Minibinder design against a galactosyltransferase C-terminal domain-containing protein

The binder covered a surface formed by the target's C-terminal strand, the helix leading into it, and neighbouring helices and loops. The strand offered backbone hydrogen bonds and hydrophobic side chains, while the helices carried many charged and polar groups. All structures here were predicted, and every reported effect on binding came from computation rather than experiment.

Target sequence, possibly one domain of the protein: MTKHNLADTTFIIPVRIESDDRLRNAITVCSFLLSKFDTNILIKEVNSKPVFENEALPQIKEFLGGDPNIKYFFEKESDNSFFHKTRYFNELLSETNTDVIAAYDIDVLLPVSTYIESQRMCKEDYDLVYPFGFGTQEDQVKWQKKVFASDELVSDFLNGNFDLNVFEGHTQIDRAQWGHAQFFKRRSYIDAGMENENFKAWGPEDEEKHYRFHKLGYKVGRVIDWVYHLEHSRGDDSERTNIYFQDNLKLMEDIRSLSAEELRKYYNTQKYLRKYYSIIFL

Starting binder, 66 residues: MLTEEEEVELLNMAIDEMNALIKDSKLTPKQKKKLSKYYTGPFEVNGKKYQVTLNYATDDDLDELQ

Predicted starting complex, target first:
């Protein structure tokens, strides 16, 4: 078994497992990543109980034949909480020590060469790499393969040397958003303001990051290939109708109204960044 | 006393200087890597001098920088 070198990369993955197919996705993706790569995975689960720890980890361990290289964090959700994905990413980021960070959805698979190229690009000149997309229109044409998996297809994938082609014939091509997975140079991710914790619950925090990195002059790149999204039950769709969405849109509008200089100042003053600097009177 | 406005000005000056140094073609890749993780320098605002430190390093990085 030959593992590819992704040791300079840490995957940071917030999760909430609400269904059997989401659980299967988590097991599948973690088993794939840790079978194919020498890499680092940090998981933050926010839920009423630790489903990933109790149900996913034992199955990943059984598949790998040993303890998975996963650092796990659990936060019990409160009755009035929302899934604050931006905060969870930032907490995970603060626990990293590698030069490259993959902000990564648990339902995502990429070709092996895409992970390798994304790490290489971020170690060199790129500040942010989107590990997918086709076409001549970089920002407007991003395509995904939505995978309608089954226990049998997942078993074929995991036991068949992780060949994404086993999913062909069970996919639907659709437009992708700015999410799924992003590879960052760690310094740039922090310098650019990390995740903006003022975006609560879903949307449009991924679009804002793309806008921000371009507006502030960071080097943004893309690996031209497919992203595979393991589909799951409707639960995820019902969570997209959140009470914060209009506030998030207003925040996005406010951000778009700022000059590059004003936007830089906005991010430099955010409380969640203050652990990364000190000022001492001489 | 350091005001919020003065703090932001000092941070912007330090970030700008760090980024300028990282783009300097005279530095080796190793030197640029070290600088991108930890930068410190003196800056002045309103006649007062401050040491501003930008620390993106982890504990492992700090051990390597020794």
């Amino acid at each position: 078994m030959t593992k590819h070198n992704l040791a300079d990369t840490t995957f940071i993955i917030p999760v909430r497992i609400e269904s059997d197919d989401r659980l299967r996705n988590a097991i599948t993706v973690c088993s794939f990543l840790l079978s194919k790569f020498d890499t680092n995975i940090l998981i933050k689960e926010v839920n009423s109980k630790p489903v990933f720890e109790n149900e996913a980890l034992p199955q990943i361990k059984e598949f790998l034949g040993g303890d998975p290289n996963i650092k796990y964090f659990f936060e019990k959700e409160s009755d009035n909480s929302f899934f604050h994905k931006t905060r969870y990413f930032n907490e995970l980021l603060s626990e990293t020590n590698t030069d490259v960070i993959a902000a990564y959805d648990i339902d995502v698979l990429l070709p092996v060469s895409t992970y390798i190229e994304s790490q290489r690009m971020c170690k060199e000149d790129y500040d942010l790499v989107y590990p997918f997309g086709f076409g001549t229109q970089e920002d407007q044409v991003k395509w995904q393969k939505k995978v309608f998996a089954s226990d049998e297809l997942v078993s074929d994938f995991l036991n068949g040397n992780f060949d994404l082609n086993v999913f062909e014939g069970h996919t639907q091509i659709d437009r992708a958003q700015w999410g799924h997975a992003q590879f960052f140079k760690r310094r740039s991710y922090i310098d650019a303001g990390m995740e903006n914790e003022n975006f609560k619950a879903w949307g449009p925090e991924d679009e804002e990051k793309h806008y921000r990195f371009h507006k502030l002059g960071y080097k943004v790149g893309r690996v031209i290939d497919w992203v595979y999204h393991l589909e799951h039950s409707r639960g995820d769709d019902s969570e997209r109708t959140n009470i914060y969405f209009q506030d998030n849109l207003k925040l996005m509008e406010d951000i778009r109204s700022l000059s590059a200089e004003e936007l830089r100042k906005y991010y430099n003053t955010q409380k969640y960044l203050r652990k990364y600097y000190s000022i001492i009177f001489l | 006393m350091l005001t919020e406005e003065e703090e932001v000005e000092l941070l912007n000056m330090a970030i700008d200087e760090m980024n300028a140094l990282i783009k300097d073609s005279k530095l080796t890749p190793k030197q640029k890597k070290k600088l991108s993780k930890y930068y410190t320098g003196p800056f002045e605002v309103n006649g007062k001098k401050y040491q501003v430190t930008l620390n993106y390093a982890t504990d492992d990085d700090l051990d390597e920088l020794q």

In the starting model, the binder's second strand paired with the target's strand from Tyr276 to Leu282. Its first helix lay against the target's Lys265, Asn268, Tyr277 and Ile279 and reached toward Arg187. Each step was compared with the baseline, the best design up to that point.

Step 1. Gln51→Glu, in the binder's second strand, was predicted to be neutral. Both residues made a backbone hydrogen bond with the target's Ile280 and rested against Leu282. They are almost the same shape, and the new charge apparently mattered little to these contacts. The starting design remained the baseline.

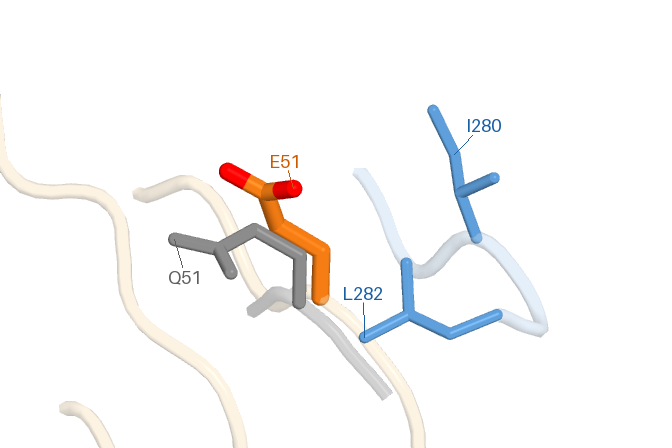
Gln51→Glu beside the target's Ile280 and Leu282, with the old side chain gray, the new one orange and target residues blue. In every panel, a dashed line is a polar contact in that particular model; a bond that most other predictions lack is treated as absent in the text.

Step 2. Val8→Leu and Leu11→Phe in the binder's first helix were combined with Lys33→Arg in its second, and computed binding went down sharply. Val8 had touched the target's Lys265 and Thr269, Leu11 had lain against Tyr277 and Ile279, and Lys33 had formed a salt bridge with Asp99. The variant could not be placed reliably, leaving its contacts unknown. Larger side chains may have crowded the interface, but no single mutation could be blamed. All were dropped.

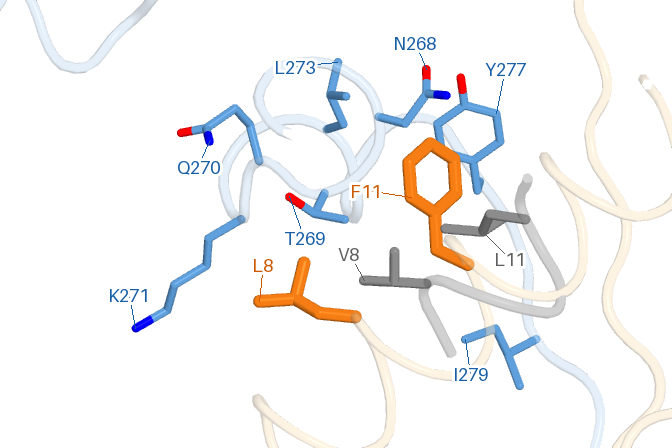
Leu11→Phe and Val8→Leu among target residues including Asn268, Thr269, Tyr277 and Ile279.

Step 3. With Glu4→Val in the first helix and Val52→Gly and Thr53→Gly in the second strand, the design ranked far lower. Glu4 had lacked a lasting target contact, whereas Val52 had touched the target's Ile279 and Thr53 had paired through its backbone with Ser278. No dependable binding arrangement emerged. Consecutive glycines remove packing surface and make a strand flexible, a plausible cause, though the mutations were not separated. The baseline stood.

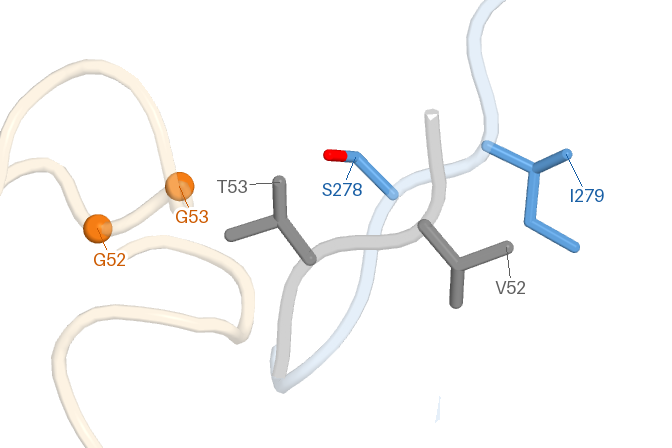
Thr53→Gly and Val52→Gly, overlaid on the earlier design's pose, near the target's Ser278 and Ile279.

Step 4. Glu7→Arg and Leu11→Arg in the first helix, together with Gln51→Glu in the second strand, made the modelled interaction stronger. Leu11 had offered only hydrophobic contact. Arg11 still lay against the target's Tyr277, left Ile279, and gained a salt bridge with Asp191 and a hydrogen bond to Asn268. Arginine's long stem and charged tip seemed to suit this mixed patch. Arg7 gave up the glutamate's hydrogen bond to Tyr277 but rested against that ring and Ile279, close to the like charge of Arg274. The binder's Glu4 gained a salt bridge with that same arginine, while its Ile22 and Tyr56 lost contact with Arg187 and Tyr276, respectively. Glu51 behaved as in step 1, so the gain probably came from one or both arginines. All three mutations entered the baseline.

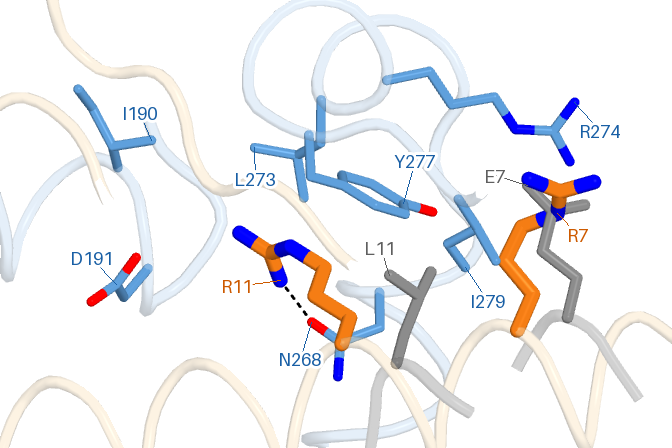
Leu11→Arg and Glu7→Arg with target residues including Asp191, Asn268, Arg274, Tyr277 and Ile279.

Step 5. Thr53→Phe, in the second strand, was predicted to weaken binding greatly. The threonine had shared a backbone hydrogen bond with the target's Ser278, and the variant's position on the target was uncertain. Phenylalanine can make the same backbone bond, so the loss may have reflected the fit of its ring or the removal of a small, branched residue that favors strands. Thr53 was retained.

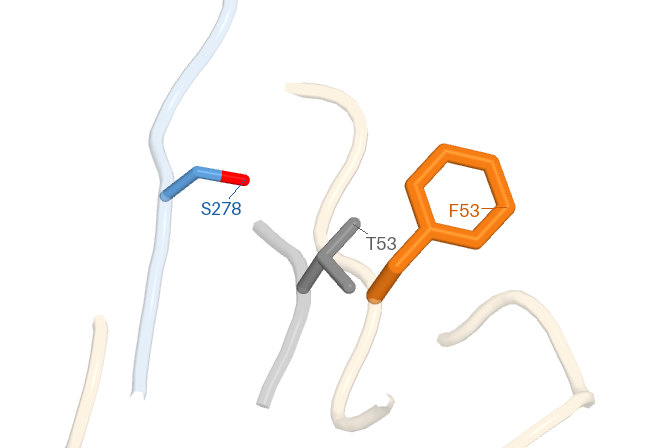
Thr53→Phe, superimposed on the earlier design's pose, beside the target's Ser278.

Step 6. Asn55→Gln, at the end of the same strand, was predicted to be strongly deleterious. Asn55 had paired with the backbone of the target's Tyr276, and no trustworthy complex was obtained with glutamine. That backbone contact did not explain why one extra methylene group cost so much. The baseline kept Asn55.

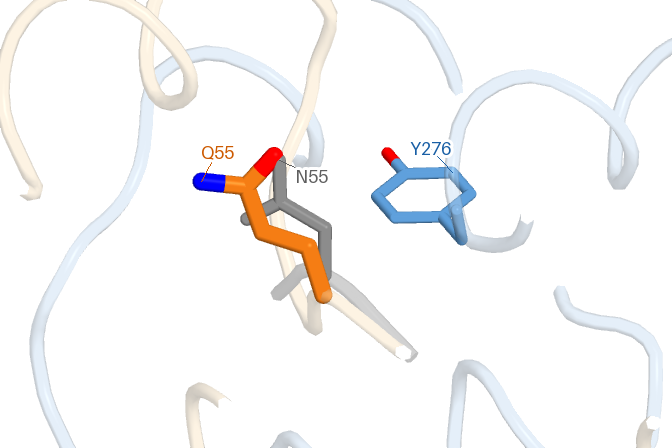
Asn55→Gln, placed on the earlier design's pose, next to the target's Tyr276.

Step 7. After Val8→Ile in the first helix, computed binding went down. Isoleucine touched the target's Lys265 and Asn268 just as valine had, while the binder's Glu5 lost contact with Lys265. The added bulk may have nudged the helix, which would also fit the result for the leucine-containing variant in step 2. Val8 stayed.

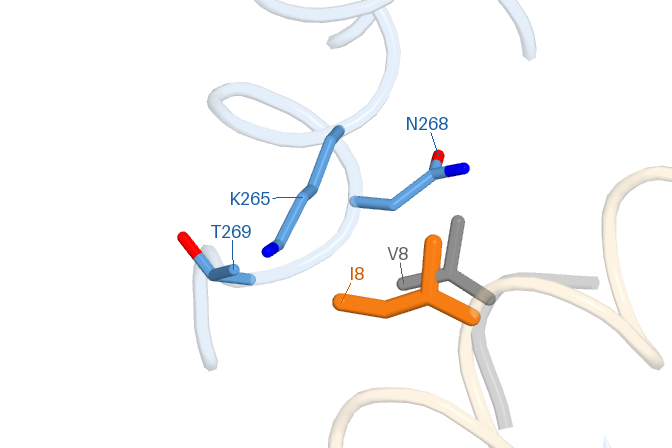
Val8→Ile facing the target's Lys265, Asn268 and Thr269.

Step 8. The modelled interaction became much weaker with Leu10→Trp, also in the first helix. Leucine had made a hydrophobic contact with the target's Ile279, but the variant found no convincing placement. The large indole ring probably did not fit where the binder's helix and strand met around that isoleucine. The mutation was discarded.

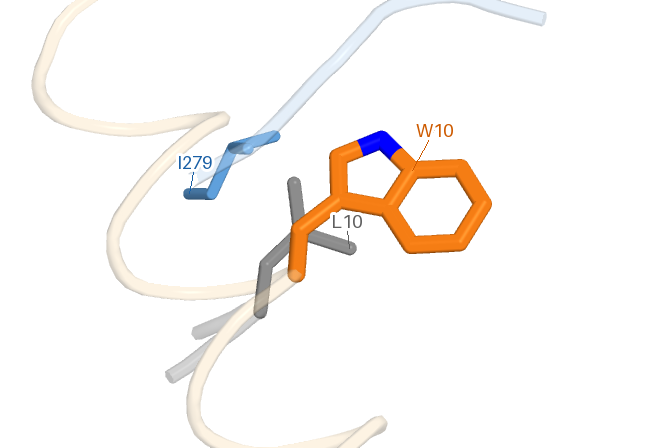
Leu10→Trp, overlaid on the earlier design's pose, near the target's Ile279.

Step 9. Leu54→Phe, in the second strand, ranked far below the baseline. Leu54 had only grazed the target's Tyr276 and Tyr277, and the variant's binding mode was unresolved. Such light contact did not account for the loss, although a rigid ring might have disturbed the binder's own packing. Leucine was kept.

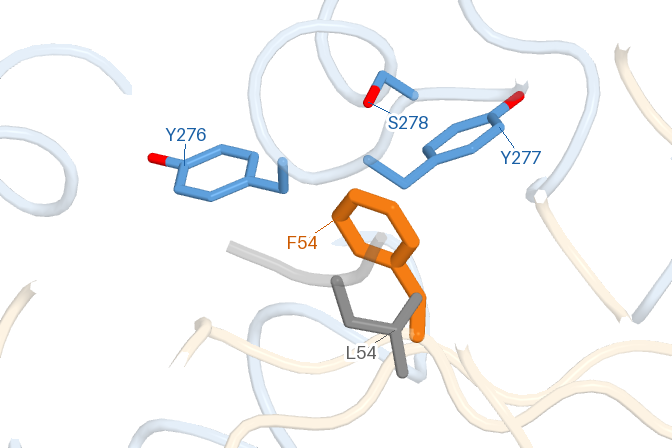
Leu54→Phe, set on the earlier design's pose, alongside the target's Tyr276, Tyr277 and Ser278.

Step 10. Gly41→Lys, in the binder's first strand, was predicted to strengthen binding. Neither residue had a persistent target contact, and the only change elsewhere was that the binder's Glu5 lost touch with the target's Lys265. The contacts therefore left the gain unexplained, though replacing glycine may have steadied the strand. Lys41 joined the baseline.

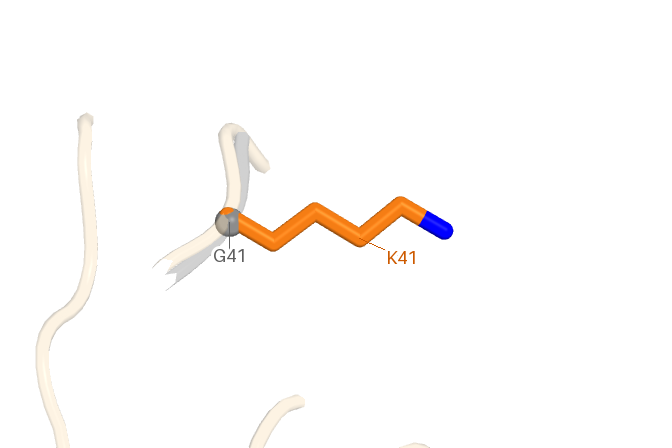
Gly41→Lys, with no target residue close enough to be drawn.

Step 11. Computed binding fell steeply with Thr53→Tyr, in the second strand. Threonine had paired with the backbone of the target's Ser278, whereas the variant could not be docked with any certainty. Adding a hydroxyl to the ring tried in step 5 brought no rescue. With the glycine variant of step 3, this suggested a preference for a compact, strand-forming residue. The baseline was unchanged.

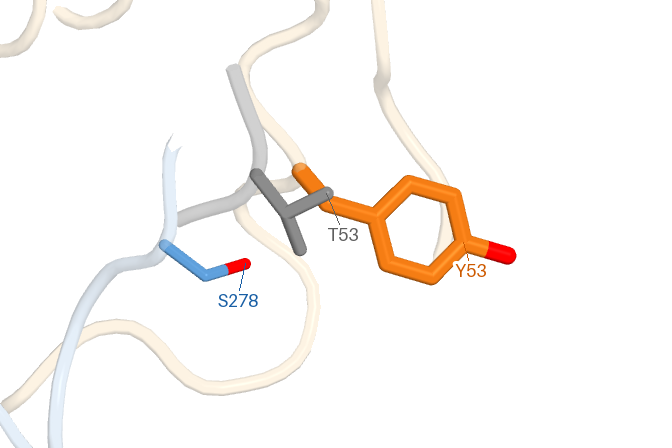
Thr53→Tyr, superimposed on the earlier design's pose, beside the target's Ser278.

Step 12. Asn12→Thr, in the first helix, was predicted to be beneficial. Asparagine had hydrogen-bonded to the target's Arg264 and Asn268, while threonine only brushed them, and the binder's Asp16 also lost a salt bridge with Arg264. These losses did not explain the improvement, but they suggested that contact with Arg264 was dispensable. Thr12 was carried forward.

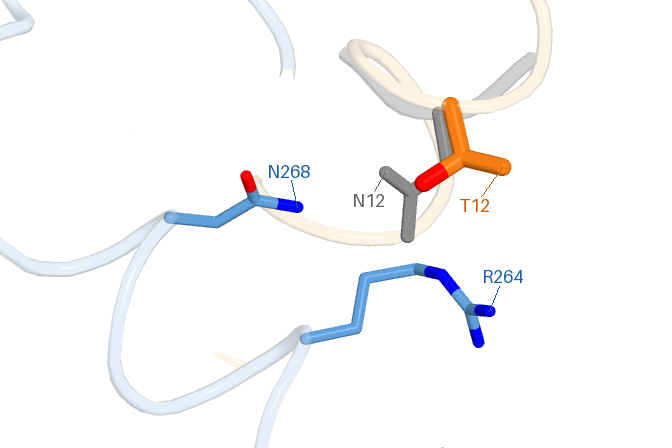
Asn12→Thr opposite the target's Arg264 and Asn268.

Step 13. The design ranked higher with Met18→Arg, further along the first helix. Methionine had lain against the target's Arg187. Arginine kept that contact and added a salt bridge with Asp191, which plausibly outweighed having two positive charges close together. The binder's Ile22 and Tyr56 regained their contacts with Arg187 and Tyr276, its Ser36 hydrogen-bonded to Arg187, and its Lys37 no longer sat near the like charge of Arg186. This design became the baseline.

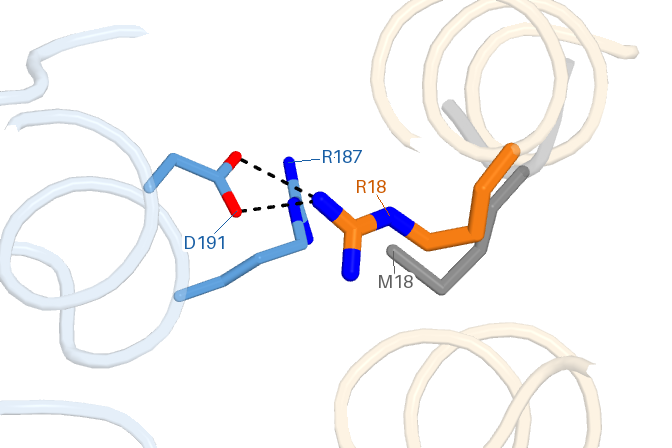
Met18→Arg with the target's Arg187 and Asp191.

Step 14. Lys33→Tyr, in the second helix, made the modelled interaction far weaker. By then Lys33 only skimmed the target's Asn97 and Asp99, and the variant had no well-defined position. Charge loss alone was a doubtful explanation, since the variant carrying arginine here in step 2 also fared badly, albeit with other mutations. Lysine was retained.

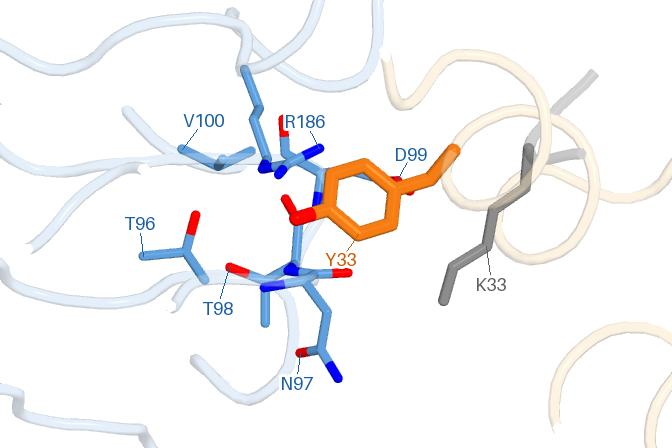
Lys33→Tyr, overlaid on the earlier design's pose, near target residues including Asn97, Asp99 and Arg186.

The best design was the one from step 13, carrying Glu7→Arg, Leu11→Arg, Asn12→Thr, Met18→Arg, Gly41→Lys and Gln51→Glu. It ranked far higher than the start, and its interface was predicted with confidence. In this model, Thr12 hydrogen-bonded to the target's Asn268, and Arg11 to Asn268 and the backbone of Ile190 and Asp191.

Final binder: MLTEEERVELRTMAIDERNALIKDSKLTPKQKKKLSKYYTKPFEVNGKKYEVTLNYATDDDLDELQ

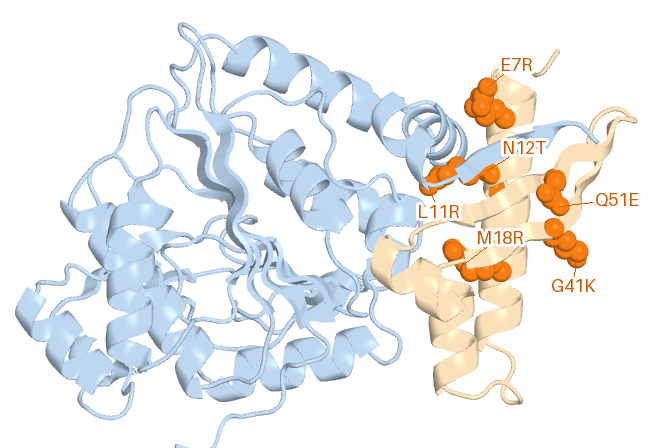
The whole final complex, with the target pale blue, the binder pale orange and side chains that differ from the start as orange spheres.

The predictions favored a binder that paired with the target's C-terminal strand through the backbones of positions 49, 51, 53 and 55, with threonine at 53, asparagine at 55 and either glutamine or glutamate at 51. The binder's Leu2, Leu10, Tyr50 and Val52 supplied hydrophobic cover for the target's Ile279, while its Tyr56 lay against Ile190 and hydrogen-bonded to Asp191.

Along the first helix, the favored designs had arginines at 11 and 18 directed toward the target's Asp191, arginine at 7 across Tyr277 and Ile279, and small valine and threonine side chains at 8 and 12 beside Asn268. The binder's Glu4 and Glu5 met the target's Arg274 and Lys265, and lysine was preferred to glycine at 41, away from the interface. The predictions argued against aromatic rings at binder positions 10, 33, 53 and 54, longer side chains at 8 and 55, and probably glycines in the pairing strand.